Mutating a minibinder against an ascorbate-specific PTS EIIA component

The target is the ascorbate-specific PTS system EIIA component from Lacticaseibacillus zeae.

Target sequence: MLGELVTPEMVQLTDRKMNWKEAIRFAAQPLKNFGFIESRYIDAMIEEVEQYGAFIHIGKGIAMPHARPEDGALKVGISILKVANPVLLLGQKEHAVTFFICLSAIDDTTHLKVLAELATFLSDEPSLNRLLAAKSKDEIISLLSRGGD

Starting binder: MRRRPKLFMLLFVRVAKGTTLEERKEKIRDFVRRRYGKNFKEVDVELAYSKGDFEFYIVELEPRA

This is the structural model for those sequences.
Amino acid sequence: MLGELVTPEMVQLTDRKMNWKEAIRFAAQPLKNFGFIESRYIDAMIEEVEQYGAFIHIGKGIAMPHARPEDGALKVGISILKVANPVLLLGQKEHAVTFFICLSAIDDTTHLKVLAELATFLSDEPSLNRLLAAKSKDEIISLLSRGGD
Amino acid sequence: MRRRPKLFMLLFVRVAKGTTLEERKEKIRDFVRRRYGKNFKEVDVELAYSKGDFEFYIVELEPRA
């Protein structure tokens, strides 16, 4: 299922230095460009971090930006941004992130299905390490397409 | 059953030897309440997967108004 959601247009790698708000907007832009979310969904992602803290940091340098479906999610989608220059969520050293997985879902059931697949993939330490070391979008897509190993 | 959309955390946790699943869930609930509790009125914890010494939890968060 992850491999079906992660398409080449949804994956970005960059060496640009960005603050955390810039990184979230950059990471989410493919979802907006292809009609999966409205701009206000990106605004909501940022506002939630400002309001609730870095709850989107799931560990190991990975952040999972998301908002509620009512904040402008139009389709189920994933976009990915890998950054060469670590981003500090809220400017905090304990929240250094190199990998953003933006998630849009139209309801809670679909949201939980995608989360369960992510948890399965990320729980495999060799797969996670290969993902974090990936240097191309083709490599990232290939790894996530094998998300049942 | 749940009508209000929620926010989610995904947490990686090393399994503490000699603990039960309910003890580990309650520790996660306590951690979330201490760190984020003024922002959320309900916190629900589900074990999503376990592998080796690690467990992955989905935490459902209901924002306060």

All structures and changes in binding described here are computed by a model, and none is measured.

The first candidate is P5R+F8E+L10F+F56L. In the starting binder, loop residue Pro5 rests against target Arg68 and Glu70. On strand 1, Phe8 hydrogen-bonds through its backbone to target His66 and packs against His66, His111, Leu112 and Leu115, while Leu10 touches target Ile58. Phe56, on strand 3, meets target Ala119, Leu122 and Ser123. The candidate ranks better and becomes the incumbent, the design on which further mutations are made.

The pose shifts. Binder Phe10 now lies against target Met64, His66, His111 and Leu115, taking over much of the surface Phe8 covered. Binder Glu8 keeps the backbone bond, Leu56 touches target Leu115 and Ala119, and Arg5 has no steady partner. Binder Phe12 gains target Met64, Phe54 gains Ala119, and Arg14 bonds to the Ser123 backbone. The aromatic rings may fit better this way, though no single mutation can be credited.

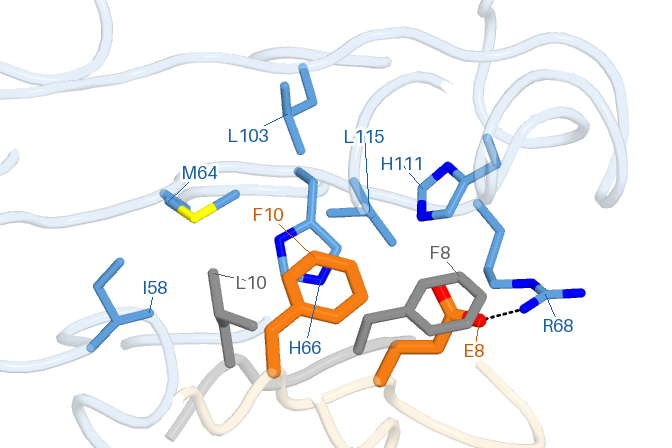
L10F and F8E near target Met64, His66, His111 and Leu115, with old side chains gray, new ones orange and target residues blue. Here and below, any dashes link polar atoms that lie close in one sampled model; only those that persist from model to model count as bonds in the text.

Next comes F10L+R35H+Y49L+I58Y. Binder Phe10 occupies its patch around target His66, and Tyr49, on strand 2, packs against target Ala116 and Ala119 and hydrogen-bonds to Thr120. Binder Arg35 only grazes target Glu94 and His95, as binder Ile58 does Leu112 and Leu115. Computed binding goes down sharply, and the incumbent stays. The model cannot place this binder with confidence; losing two interface rings at once is a plausible cause.

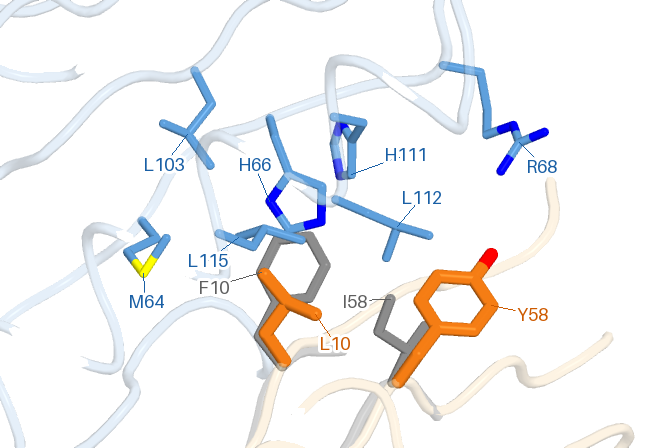
F10L and I58Y overlaid on the incumbent's pose, near target Met64, His66, Leu112 and Leu115.

Y36L+Y49I replaces two binder tyrosines: Tyr36 on helix 1, which leans on target Ala54 and Phe55, and Tyr49, beside target Thr120. The pair is predicted to be very damaging and is dropped. No reliable pose emerges. Aliphatic side chains offer neither a flat ring nor a hydroxyl, so both contact areas may suffer.

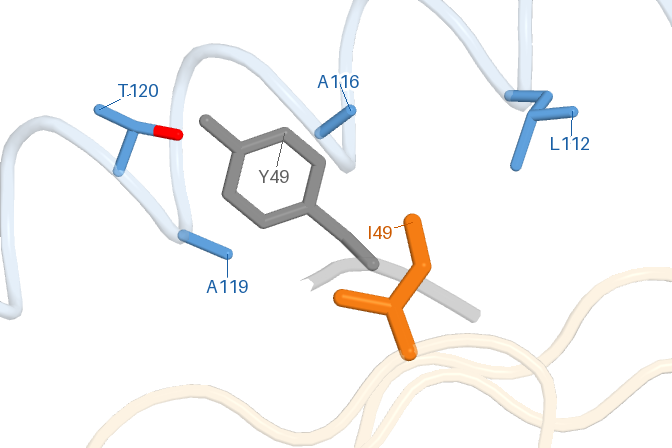
Y49I beside target Leu112, Ala116, Ala119 and Thr120.

In N39Y+L61A, the binder's loop residue Asn39 starts out touching target Tyr52 and hydrogen-bonding to its backbone, while Leu61 has no steady contact in the incumbent. This candidate is more likely to bind, by the model, and both mutations are carried forward. Binder Tyr39 packs against target Tyr52 without the hydrogen bond, Ala61 makes no lasting contact, and binder Glu60 gains a salt bridge to target Arg68. Ring-to-ring packing may outweigh the lost bond, but the new bridge could also contribute.

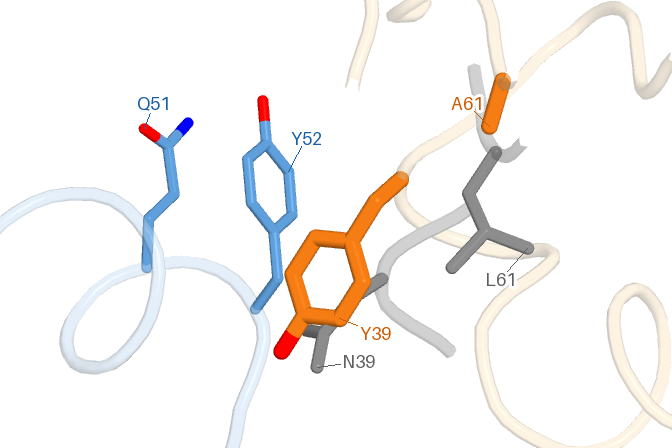
N39Y and L61A, with target Gln51 and Tyr52.

R5Y+L7I+R14F+F40N alters two polar contacts and two packing ones. Binder Arg5 now forms a salt bridge with target Asp71, and Arg14 bonds to the Ser123 backbone. Binder Leu7 sits against target Glu48, Tyr52 and Phe55, and Phe40 against Tyr52. The candidate ranks far worse and is set aside, with no dependable placement. Removing both arginines and a ring beside Tyr52 may loosen several parts of the interface together.

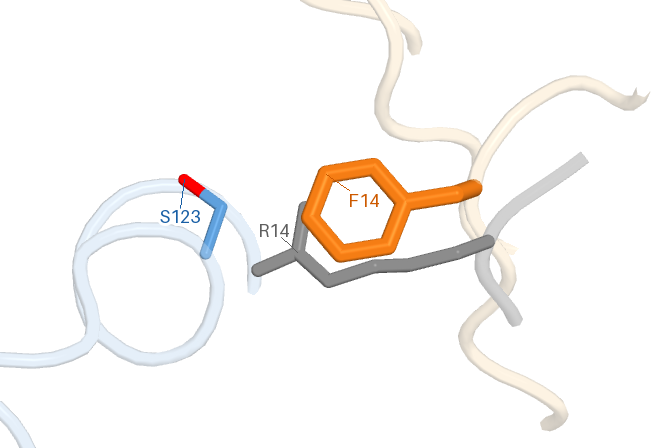
R14F overlaid on the incumbent's pose, beside target Ser123.

The following candidate is E8I+F10S+F12Y+F40L. Binder Glu8 has its backbone bond to target His66 and a salt bridge to Arg68. Binder Phe10 covers target Met64, His66, Leu103, His111 and Leu115; Phe12 covers target Ile58, Met64, Ala119 and Leu122; and Phe40 touches Tyr52. The set is predicted to be severely harmful and is rejected. The docking becomes uncertain, perhaps because serine leaves a cavity and tyrosine brings a hydroxyl into nonpolar surroundings.

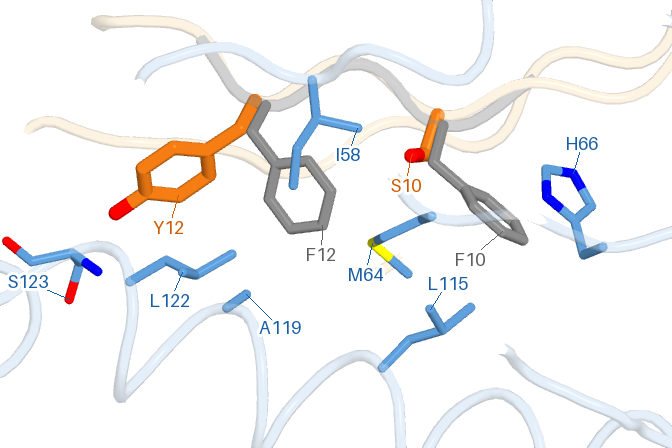
F12Y and F10S overlaid on the incumbent's pose, near target Ile58, Met64, His66, Leu115 and Leu122.

F10L+E60K shrinks binder Phe10, in its patch between target Met64 and Leu115, and reverses the charge of binder Glu60, the partner of target Arg68. Computed binding goes down, so neither is kept. Binder Leu10 reaches only target His66 and Leu115. Lys60 finds a salt bridge with target Asp108 but sits close to the like-charged Arg68, and binder Glu8 exchanges its backbone bond to His66 for a different hydrogen bond to that residue. Thinner packing and charge repulsion are both reasonable explanations.

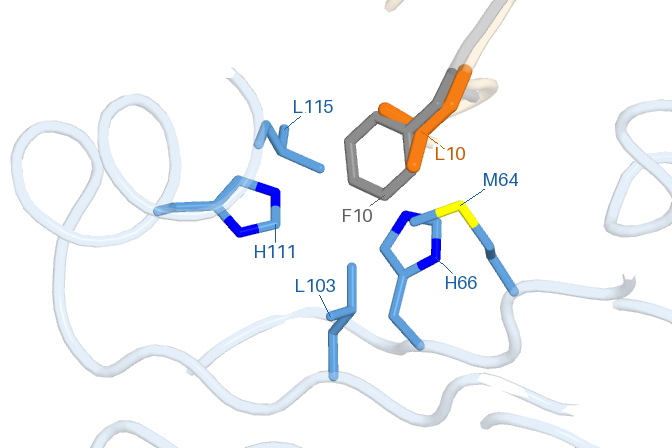
F10L among target Met64, His66, Leu103, His111 and Leu115.

Y49L+I58L changes binder Tyr49, which lies on target Ala116, Ala119 and Thr120 and bonds to the last, and binder Ile58, which touches target Leu115. By the model, this candidate is much less likely to bind, and the incumbent stands. Its position on the target is unresolved. Since the change at 58 is chemically mild, suspicion falls on the lost tyrosine, although it is not tested alone.

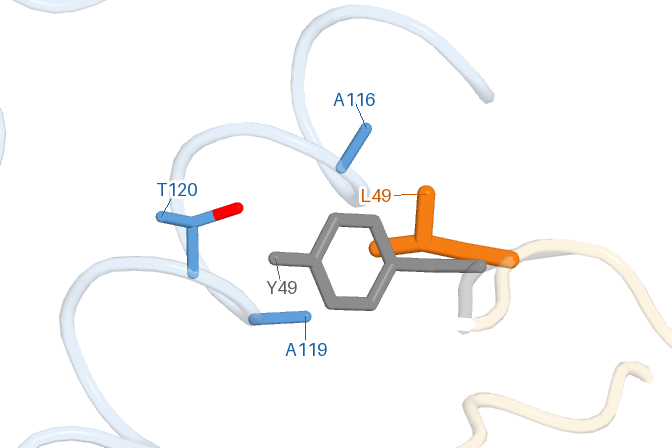
Y49L beside target Ala116, Ala119 and Thr120.

F12N+R35K+Y49E+I58V puts polar side chains in place of binder Phe12, near target Met64 and Leu122, and Tyr49, near Thr120. It also changes binder Arg35, which brushes target His95, and Ile58, against target Leu115. The combination ranks far worse and is discarded. No convincing complex is predicted, probably because an amide and a carboxylate are costly to bury against largely nonpolar surfaces.

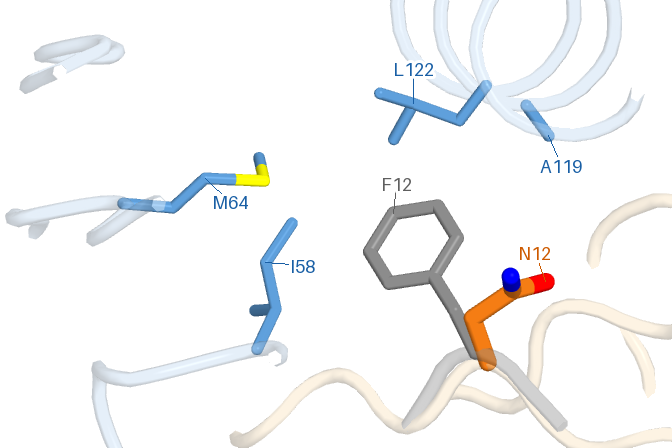
F12N overlaid on the incumbent's pose, near target Ile58, Met64, Ala119 and Leu122.

With R5Y+M9N, the residues replaced are binder Arg5, paired with target Asp71, and Met9, packed against target Phe55. The result is predicted to be strongly damaging and is not retained. The model settles on no clear pose. Tyrosine cannot form the salt bridge and asparagine is a poor partner for a phenyl ring, so either could be responsible.

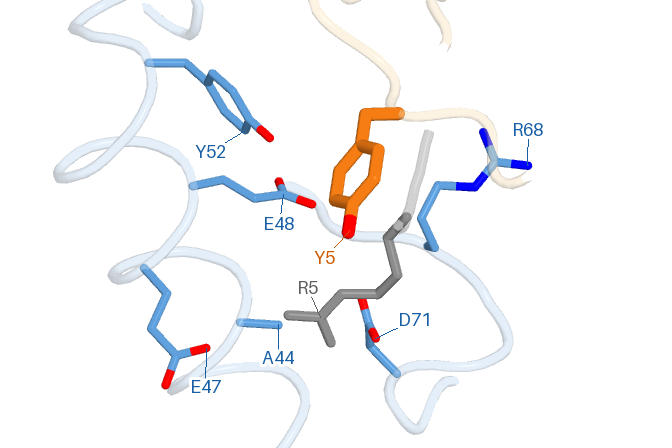
R5Y overlaid on the incumbent's pose, near target Glu48, Tyr52, Arg68 and Asp71.

R3E+A48G+Y49F+F54D comes next. Binder Arg3 and Ala48 only skim target Tyr52 and Leu112, respectively. Binder Tyr49 has its bond to target Thr120, and Phe54, on strand 3, covers target Ala119, Leu122 and Ser123. Computed binding falls steeply, leaving the incumbent in place.

Binder Phe49 keeps only target Ala116, Asp54 keeps only Ser123, and Arg14 loses its bond to the Ser123 backbone. Glu3 has no steady contact, and Gly48 still skims target Leu112. The binder appears to lose much of its hold on this target helix once the hydroxyl at 49 and the ring at 54 are gone.

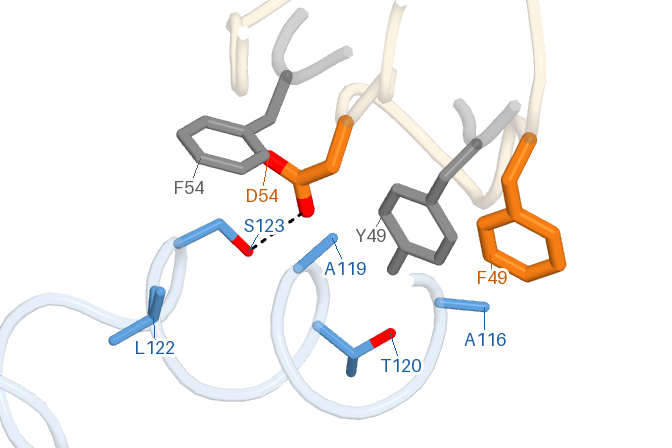
Y49F and F54D along target Ala116, Ala119, Thr120, Leu122 and Ser123.

In R2N+F10L+Y39W+L56I, binder Arg2 has no regular partner, Phe10 fills the patch around target Met64 and His66, Tyr39 rests on target Tyr52, and Leu56 on Leu115. The candidate ranks much worse and is dropped, lacking a trustworthy pose. Leu10 made fewer contacts in F10L+E60K, and the altered shapes at 39 and 56 may compound that loss.

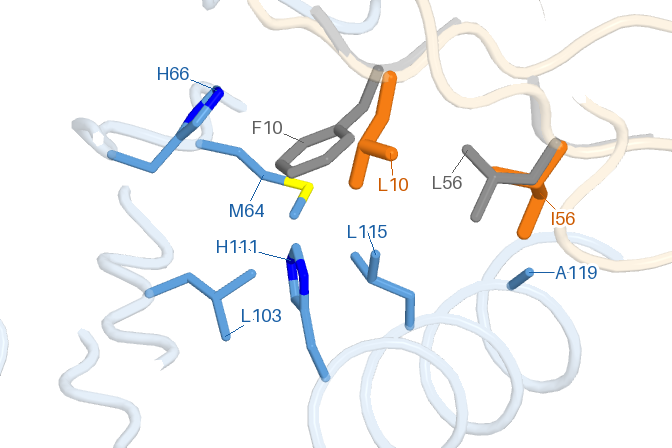
F10L and L56I overlaid on the incumbent's pose, near target Met64, His66, Leu115 and Ala119.

R5K+L56W keeps the positive charge at binder Arg5, which pairs with target Asp71, and enlarges binder Leu56, next to target Leu115. The model rates it far less likely to bind, and it is rejected. The binder's placement is uncertain. Tryptophan may be too bulky here, or lysine may not reproduce arginine's geometry.

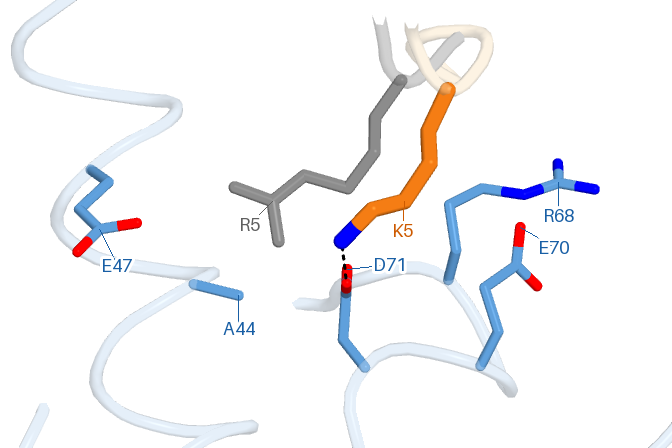
R5K near target Arg68, Glu70 and Asp71.

The candidate R2K+L7K+F10Y+F54N changes the unengaged binder Arg2 and three packing residues: Leu7 by target Tyr52 and Phe55, Phe10 by Met64 and Leu115, and Phe54 by Ala119 and Leu122. It is predicted to be very harmful and goes no further. No firm pose is found. Each of those three sites receives a polar or charged group, which probably disfavors burial.

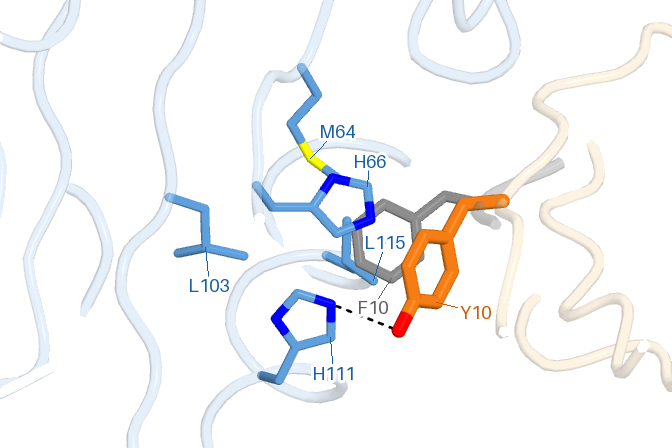
F10Y among target Met64, His66, Leu103, His111 and Leu115.

F40W+F54W enlarges two binder rings, Phe40 against target Tyr52 and Phe54 against target Ala119, Leu122 and Ser123. Computed binding drops a long way, and the incumbent is unchanged. The complex is not confidently modelled, which suggests that at least one site cannot accommodate an indole.

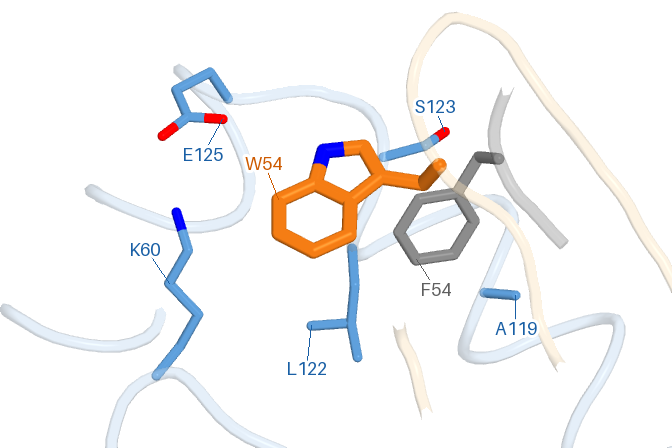
F54W near target Ala119, Leu122, Ser123 and Glu125.

R2A+L7M+Y36F+Y49W involves binder Arg2, free of steady contacts; Leu7, against target Glu48, Tyr52 and Phe55; Tyr36, against Phe55; and Tyr49, bonded to Thr120. It ranks far worse and is left behind, without a credible pose. Every candidate replacing Tyr49 has fared badly, hinting that its ring and hydroxyl both matter, but each carries other mutations too.

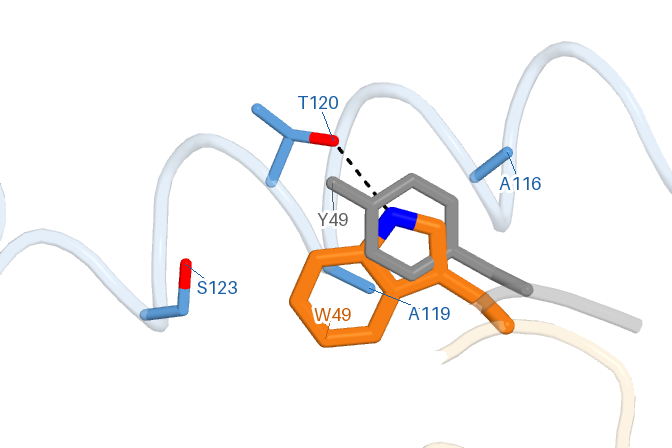
Y49W beside target Ala116, Ala119, Thr120 and Ser123.

L7V+L11F modifies strand 1, where binder Leu7 touches target Glu48, Tyr52 and Phe55 and Leu11 has no steady target contact. The pair is predicted to be advantageous and joins the incumbent. Binder Val7 keeps target Tyr52 and Phe55 but leaves Glu48, and Phe11 makes no stable contact. Target His111 now packs against binder Glu8 instead of Phe10. The contacts do not clearly explain the gain; valine's preference for strands, or packing by Phe11 within the binder, might contribute.

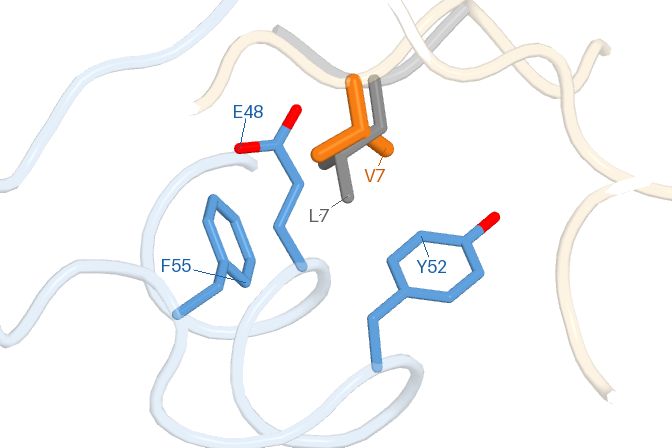
L7V beside target Glu48, Tyr52 and Phe55.

In K25L+R35K+E46R+E60D, binder Lys25 and Glu46 have no steady target partners, Arg35 now hydrogen-bonds to target His95, and Glu60 bridges to target Arg68. The candidate ranks better, and all four mutations are kept. Binder Leu25 has no regular target contact, while Lys35, Arg46 and Asp60 only brush target His95, Leu112 and Arg68, respectively. Binder Arg5 also loses a salt bridge to target Glu70, and binder Ile58 its packing against Leu115. These contacts do not account for the improvement, but they suggest that the polar links from 35 and 60 are dispensable.

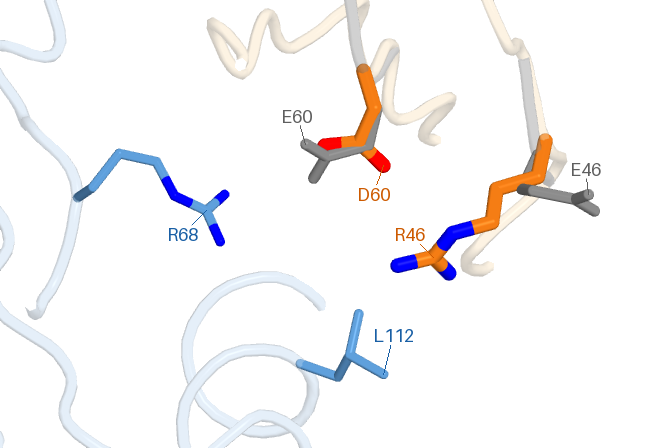
E60D and E46R, with target Arg68 and Leu112.

This candidate is the best overall. It ranks far better than the starting binder, and its interface is predicted with confidence.

Final binder: MRRRRKVEMFFFVRVAKGTTLEERLEKIRDFVRRKYGKYFKEVDVRLAYSKGDFELYIVDAEPRA

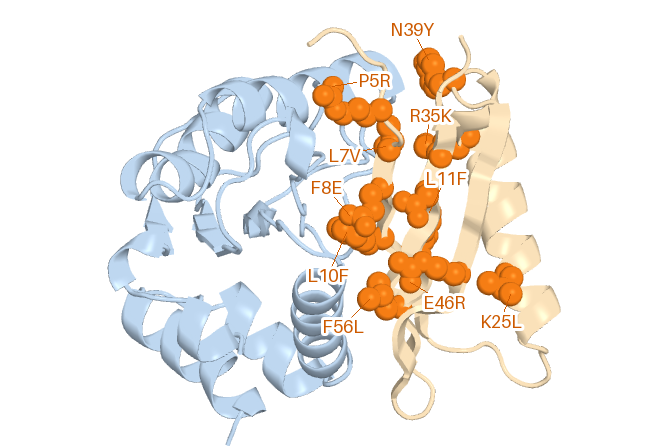
The whole final complex, with the target pale blue, the binder pale orange and side chains that differ from the start as orange spheres.

Against this target, the predictions favor a nonpolar center on the binder's first strand: Phe10 against target Met64, His66, Leu103 and Leu115, and Phe12 against target Ile58, Met64, Ala119 and Leu122. Next to them, binder Glu8 bonds through its backbone to target His66 and also hydrogen-bonds to His111. Along the target helix from Leu115 to Ser123, they favor binder Tyr49 with its hydrogen bond to Thr120, a phenyl ring at 54, a leucine at 56, and Arg14 reaching the Ser123 backbone.

Target Tyr52 and Phe55 are best matched, in these models, by a compact hydrophobic residue at binder position 7, together with Met9 and aromatic rings at 36, 39 and 40. Binder Arg5 supplies a salt bridge to target Asp71.

The predictions disfavor smaller or more polar residues at binder positions 10, 12 and 54, replacement of Tyr49, tryptophan at the packing sites tried, and possibly a positive charge at 60, near target Arg68. Because every candidate combines mutations, these preferences are inferences from the pattern of results.